# Fitting a nanobody to a bacterial acylphosphatase

A bulky tryptophan projects from a helix of this bacterial acylphosphatase, with arginines nearby and a loop rich in glycine and valine alongside. The binder is a nanobody, a single antibody domain with three variable loops, CDR1 to CDR3, on a framework. All structures and binding changes here are computational predictions, not observations.

Target: MNAGVKIVVTGVVTGVGFRWFVMRTAEKLGVTGKVRNRFNGSVEIEAEGKRNALEALVGEVRIGPRMASIRGVNVEWVPYEGKFKNFDVAF

Starting nanobody: QVQLQESGGGLVQAGGSLRLSCVASGRTDGLGYTVWFRQAPGKERKFVAAISDRGSFYAESVKGRFTISRDNAKNTVHLQMNSLKPEDTAVYYCHSDDFLRREEYWGKGTQVTVSS

Predicted starting complex, target first:
């Protein structure tokens, strides 16, 4: 069953390859969406795909790349809307 | 501060090859990933390839045709682009994160034009 998820990651998570880690993970899991750095130093992820794949994405995001120091991961499940064609970086 | 400078762009016929370089200068001791993006006219900037000391990965559209590599001695990252197609036409940008200083840097871009 398709779902959507919004994830906000806080901590030392910008400038440590977090976006690239998410990009690679999303590609492997076959989910679509976008990842971006926020001005406040957080990383925001919006993704759509099969529920199990999105749950795996959330799990990987809680781990993060080795150089990250994660303080929090906020996860909001949302309805699937089919609004993404691929997974890419937003600016 | 870090400056990134791309070079190696140009005009090439479809099926041809180009090699892009991204030279980093300044205080480079904190750099982790180096990432290539590209931007076609009227389109959004898109991911192409990334490299770190942990390895490399690629956008699906370039897998098997492009190879990213790093020369640590010269603070240079290369993008070898083979079997070029007209849809590869874009300005190519080099990007790097500085994880010691929590900054990111962009080059000014180099134009790649692939004619059919």

Numbering runs sequentially along each chain, without an antibody scheme. Every mutation is in the nanobody, and each candidate is compared with the working design, the best so far.

## CDR1 and the edges of the interface

Problem: What does Y33E do in CDR1?

Solution: Predicted binding is sharply reduced. The binder's Tyr33 rests against target Gly17 and Trp20, whereas the glutamate candidate has no reliable pose. A charged group is probably a poor substitute for a ring on this surface.

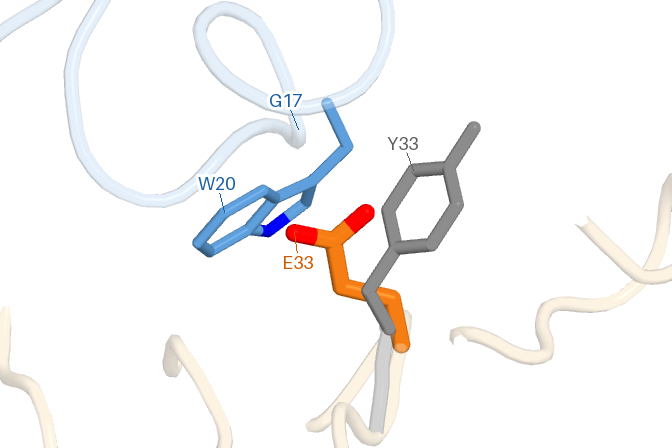
Y33E laid onto the earlier pose near Gly17 and Trp20, with the old side chain gray, the new one orange and target residues blue. Throughout, dashed lines are the polar contacts of just the one model drawn; the text follows the consensus of the predictions, so the two can differ.

Problem: How does R102Q, which removes a CDR3 charge, fare?

Solution: It ranks about the same. Arg102 lies against target Val12, which glutamine only grazes, so that contact seems to matter little. Arginine stays.

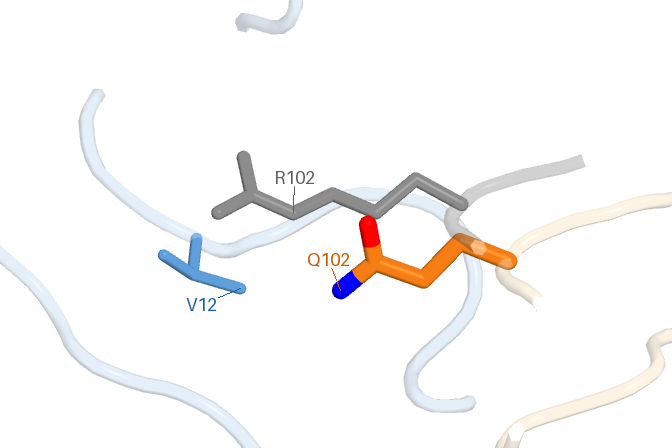
R102Q beside target Val12.

Problem: What follows from D98N, also in CDR3?

Solution: Computed binding goes down. Asp98 only brushes target Gly15, yet with asparagine the pose becomes uncertain. So faint a contact does not explain the loss.

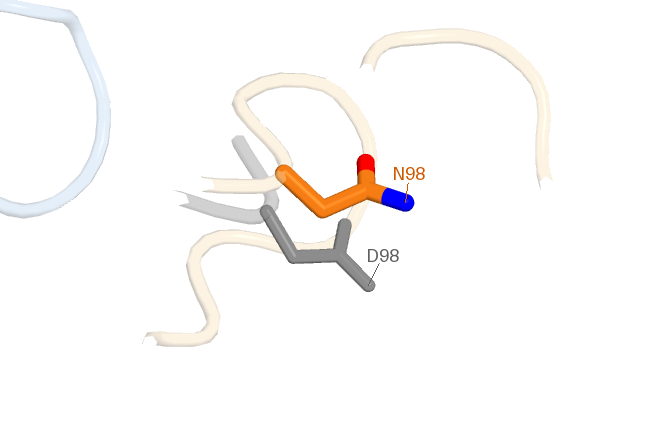
D98N, with no target residue near enough to draw.

Problem: Does Y58N in CDR2 make a difference?

Solution: Predicted binding is essentially unchanged. Tyr58 skims target Glu27, while asparagine makes no lasting contact and neighbouring Phe57 leaves target Trp20. The position appears peripheral, and tyrosine is retained.

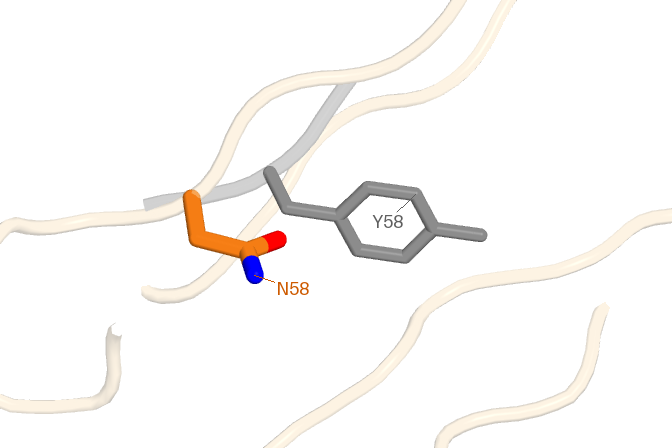
Y58N, with no target residue near enough to draw.

## Around the target's Trp20 and Arg24

Problem: What happens with V35I in CDR1?

Solution: It scores far below the working design. Val35 sits against target Trp20, and isoleucine yields no dependable pose. There may be no room for even one extra carbon.

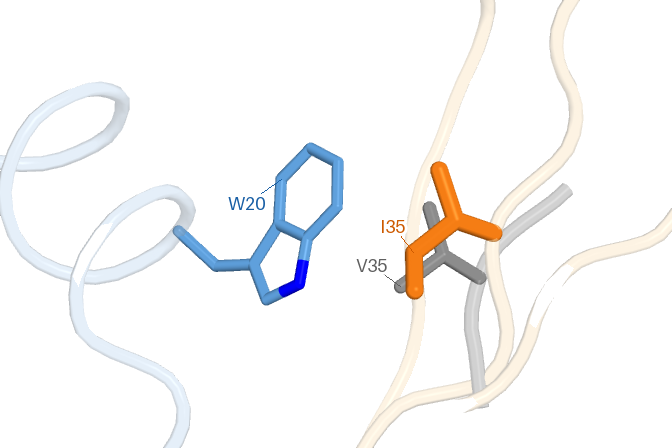
V35I next to target Trp20.

Problem: How does D97W in CDR3 compare?

Solution: The modelled interface deteriorates badly. Asp97 touches target Gly15, forms a salt bridge with Arg19 and hydrogen-bonds to Trp20. Tryptophan offers bulk without the carboxylate those polar bonds use, which probably explains why the pose becomes uncertain.

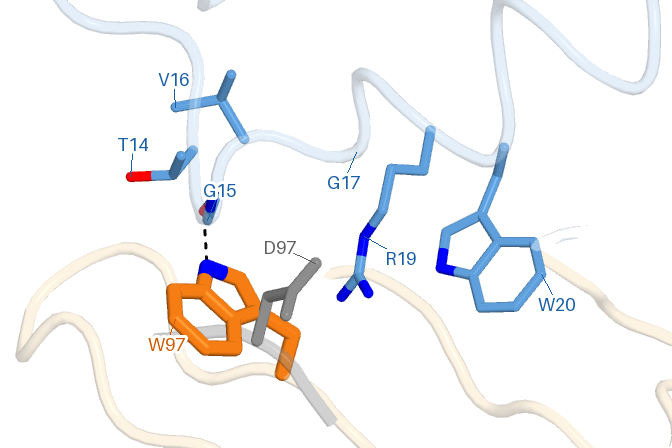
D97W among target Thr14, Gly15, Val16, Gly17, Arg19 and Trp20.

Problem: What about S56R in CDR2?

Solution: This candidate ranks lower. Ser56 lightly touches target Arg24, and the arginine version cannot be placed with confidence. Repulsion between the positive charges is a plausible cause.

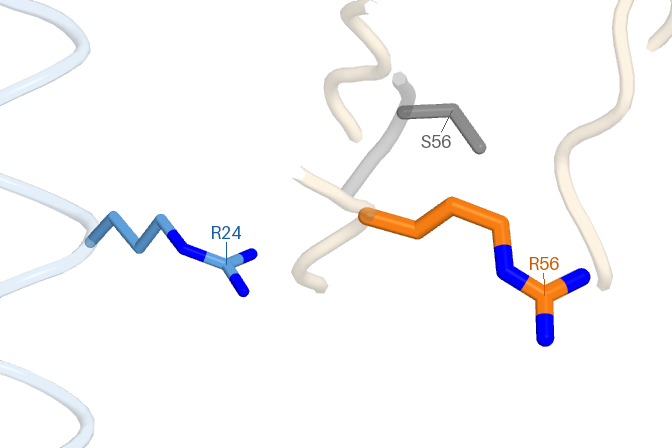
S56R near target Arg24.

Problem: How does Y33N, an uncharged mutation in CDR1, fare?

Solution: Computed binding goes down steeply. Tyrosine's contacts with target Gly17 and Trp20 give way to an unreliable pose. Since both asparagine and glutamate do this, the missing ring is a likelier cause than charge alone.

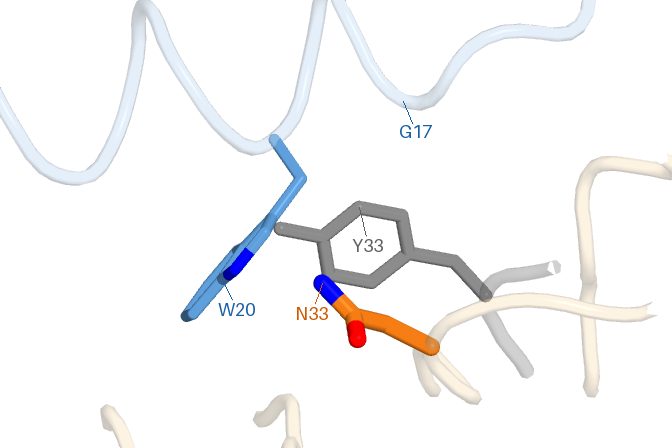
Y33N beside target Gly17 and Trp20.

Problem: What does the flexible side chain of V35M do?

Solution: Predicted binding is reduced. Valine's fit against target Trp20 is again replaced by an uncertain pose. Methionine costs less than isoleucine, perhaps because it bends, but both seem too large.

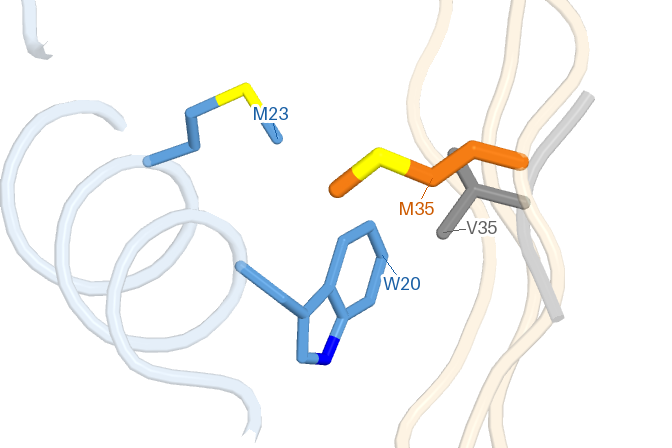
V35M near target Trp20 and Met23.

Problem: What comes of lengthening the CDR3 acid with D97E?

Solution: The modelled interface improves, and this becomes the working design. Glu97 keeps aspartate's contacts with target Gly15, Arg19 and Trp20, and adds a hydrogen bond to the Gly17 backbone. The extra reach probably lets the carboxylate engage the loop while still pairing with the arginine.

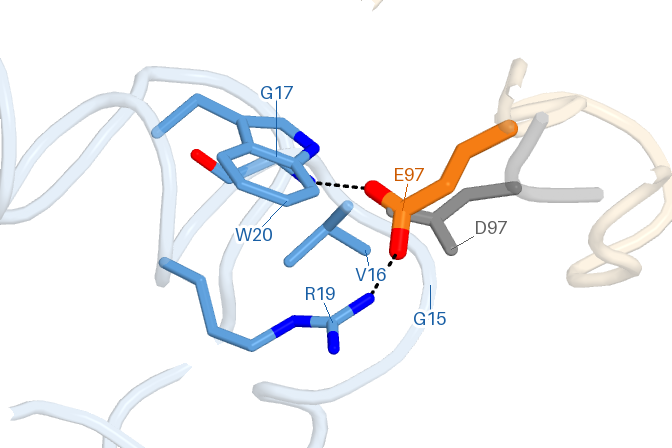
D97E with target Gly15, Val16, Gly17, Arg19 and Trp20.

Problem: With Glu97 in place, how does R54Y in CDR2 rank?

Solution: It ranks lower. Arg54 leans on target Arg66, close to the like charges of that residue and Arg24. Tyrosine removes the apparent repulsion and makes a backbone hydrogen bond with Arg24, so the contacts leave the decline unexplained.

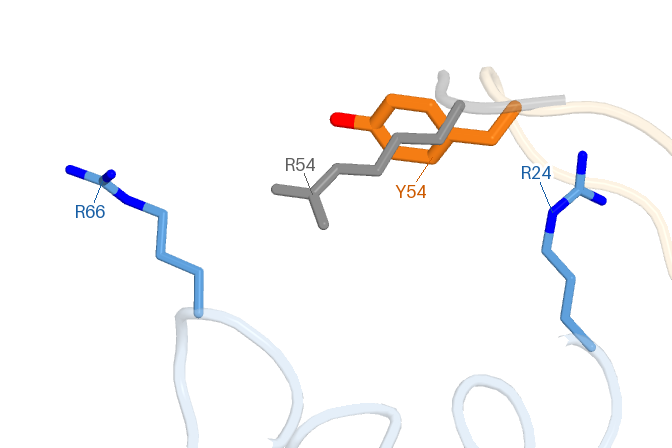
R54Y near target Arg24 and Arg66.

Problem: What is the effect of a hydrophobic replacement in CDR1, Y33M?

Solution: It scores below the working design. Met33 keeps tyrosine's contact with target Trp20 but loses Gly17. The drop is milder than with the polar replacements, suggesting that nonpolar surface helps and a broad ring serves best.

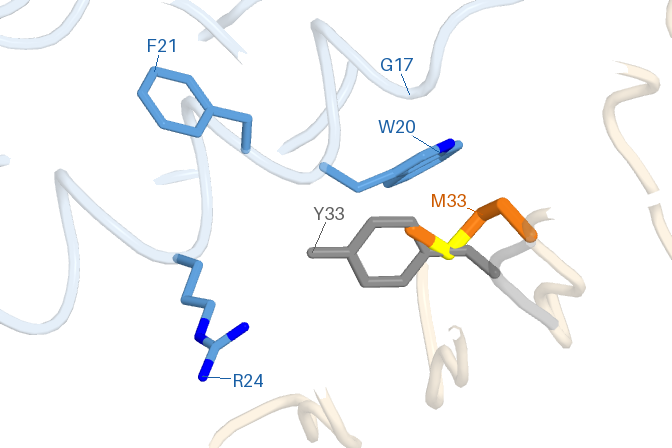
Y33M among target Gly17, Trp20, Phe21 and Arg24.

## CDR3, CDR2 and the neighbouring framework

Problem: What does E104L do in CDR3?

Solution: Predicted binding is greatly improved, and the mutation is carried forward. Glu104 forms a salt bridge with target Arg19, whereas leucine only grazes Gly15, Arg19 and Asn37.

Elsewhere, the binder's Phe47 gains contact with target Trp20 and Val89, and its Ala50 meets Trp20. Phe37 leaves target Trp20 and Phe91, and Phe47 loses a backbone hydrogen bond to Asp88. The gain may come from this resettling, with Glu97 already there to pair with Arg19.

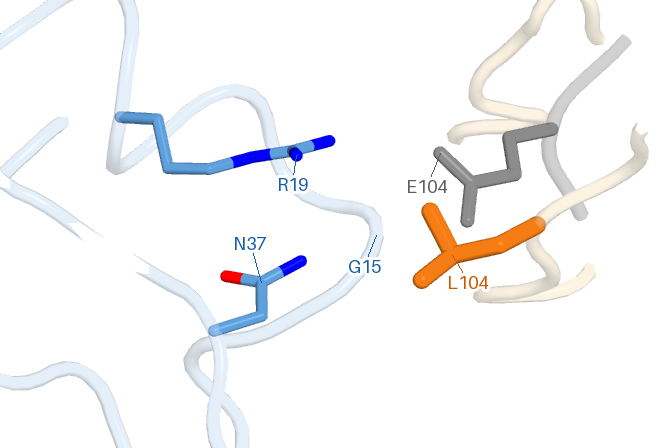
E104L near target Gly15, Arg19 and Asn37.

Problem: How does R54Y fare now that Leu104 is present?

Solution: Computed binding falls a long way. Arg54 now just brushes target Arg24, and tyrosine brushes Arg24 and Arg66, while the binder's Phe37 regains target Phe91. These small shifts do not account for the drop, but arginine is preferred in both backgrounds.

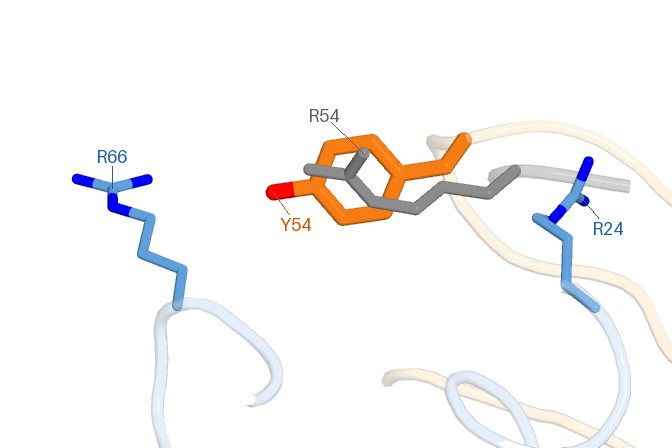
R54Y beside target Arg24 and Arg66.

Problem: What happens with D98S in CDR3?

Solution: The candidate ranks far lower. Both side chains make only glancing contact with target Gly15, and the binder's Phe37 again picks up Phe91. Serine, like asparagine, removes a negative charge, so Asp98 may complement the arginine-rich site from a distance or help shape CDR3.

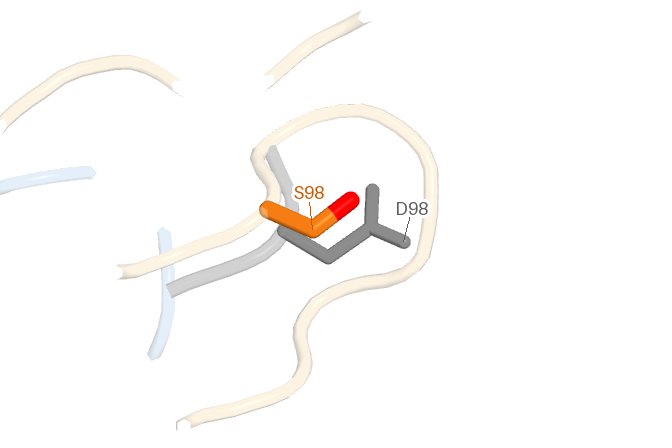
D98S, with no target residue near enough to draw.

Problem: What follows when F99E swaps a CDR3 ring for an acid?

Solution: Computed binding goes up, giving a new working design. Phe99 lies along target Gly15, Val16 and Gly17. Glutamate keeps only Val16, while the binder's Leu104 settles against Gly15. Added negative charge may suit the site, though Glu99 forms no salt bridge.

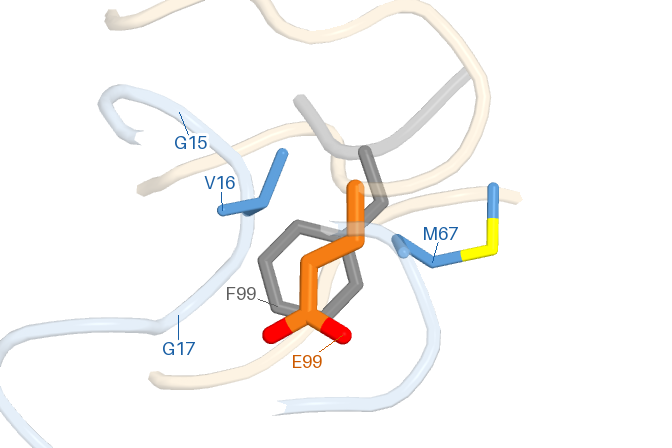
F99E with target Gly15, Val16, Gly17 and Met67.

Problem: What does E99S do at the same position?

Solution: The modelled interface deteriorates markedly, so glutamate stays. Serine touches target Met67 instead of Val16. The binder's Phe47 loses target Trp20 and Val89, and Arg102 loses a hydrogen bond to the Met67 backbone, although Lys63 gains a salt bridge with target Glu27. Unlike phenylalanine and glutamate, serine may be too short to hold the Val16 contact.

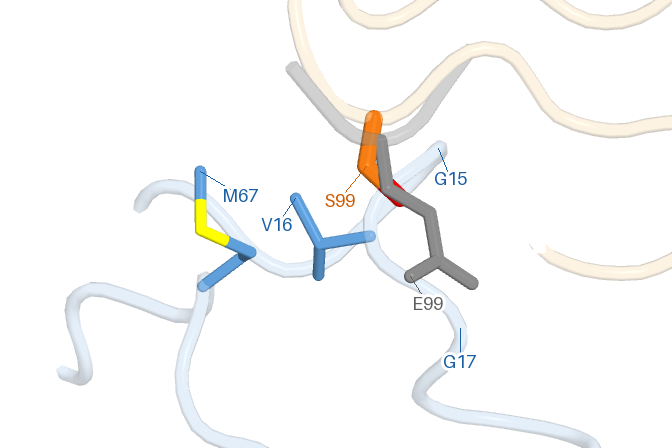
E99S with target Gly15, Val16, Gly17 and Met67.

## The whole interface

The best design carries D97E+F99E+E104L. It scores far above the starting nanobody, and its interface is predicted with confidence.

Final nanobody: QVQLQESGGGLVQAGGSLRLSCVASGRTDGLGYTVWFRQAPGKERKFVAAISDRGSFYAESVKGRFTISRDNAKNTVHLQMNSLKPEDTAVYYCHSEDELRRELYWGKGTQVTVSS

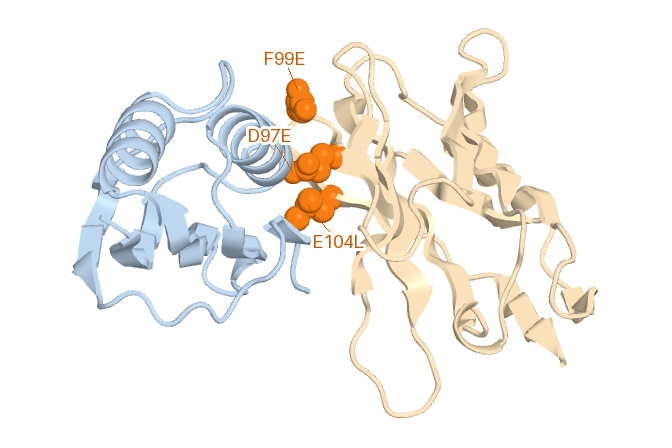
The final complex, with the target pale blue, the binder pale orange and the mutated side chains as orange spheres.

The predictions favor a close, largely nonpolar surround for target Trp20, supplied by the binder's Tyr33, Val35, Phe47, Ala50 and Phe57. Position 33 does best with its ring, and position 35 with compact valine. Framework Phe37, Arg45 and Trp106 cover target Phe91, though none is tested by mutation.

In CDR3, the predictions favor glutamate at 97, which in the final model bonds to target Arg19, Trp20 and the backbone from Gly15 to Gly17. They also favor aspartate at 98, glutamate at 99 against target Val16, and leucine at 104 against Gly15. Positions 58 and 102 tolerate the replacements tried.

The changes to avoid, by these predictions, are polar substitutes for Tyr33, larger side chains at 35, tyrosine at 54, arginine at 56, a bulky ring at 97, loss of the acid at 98 and serine at 99.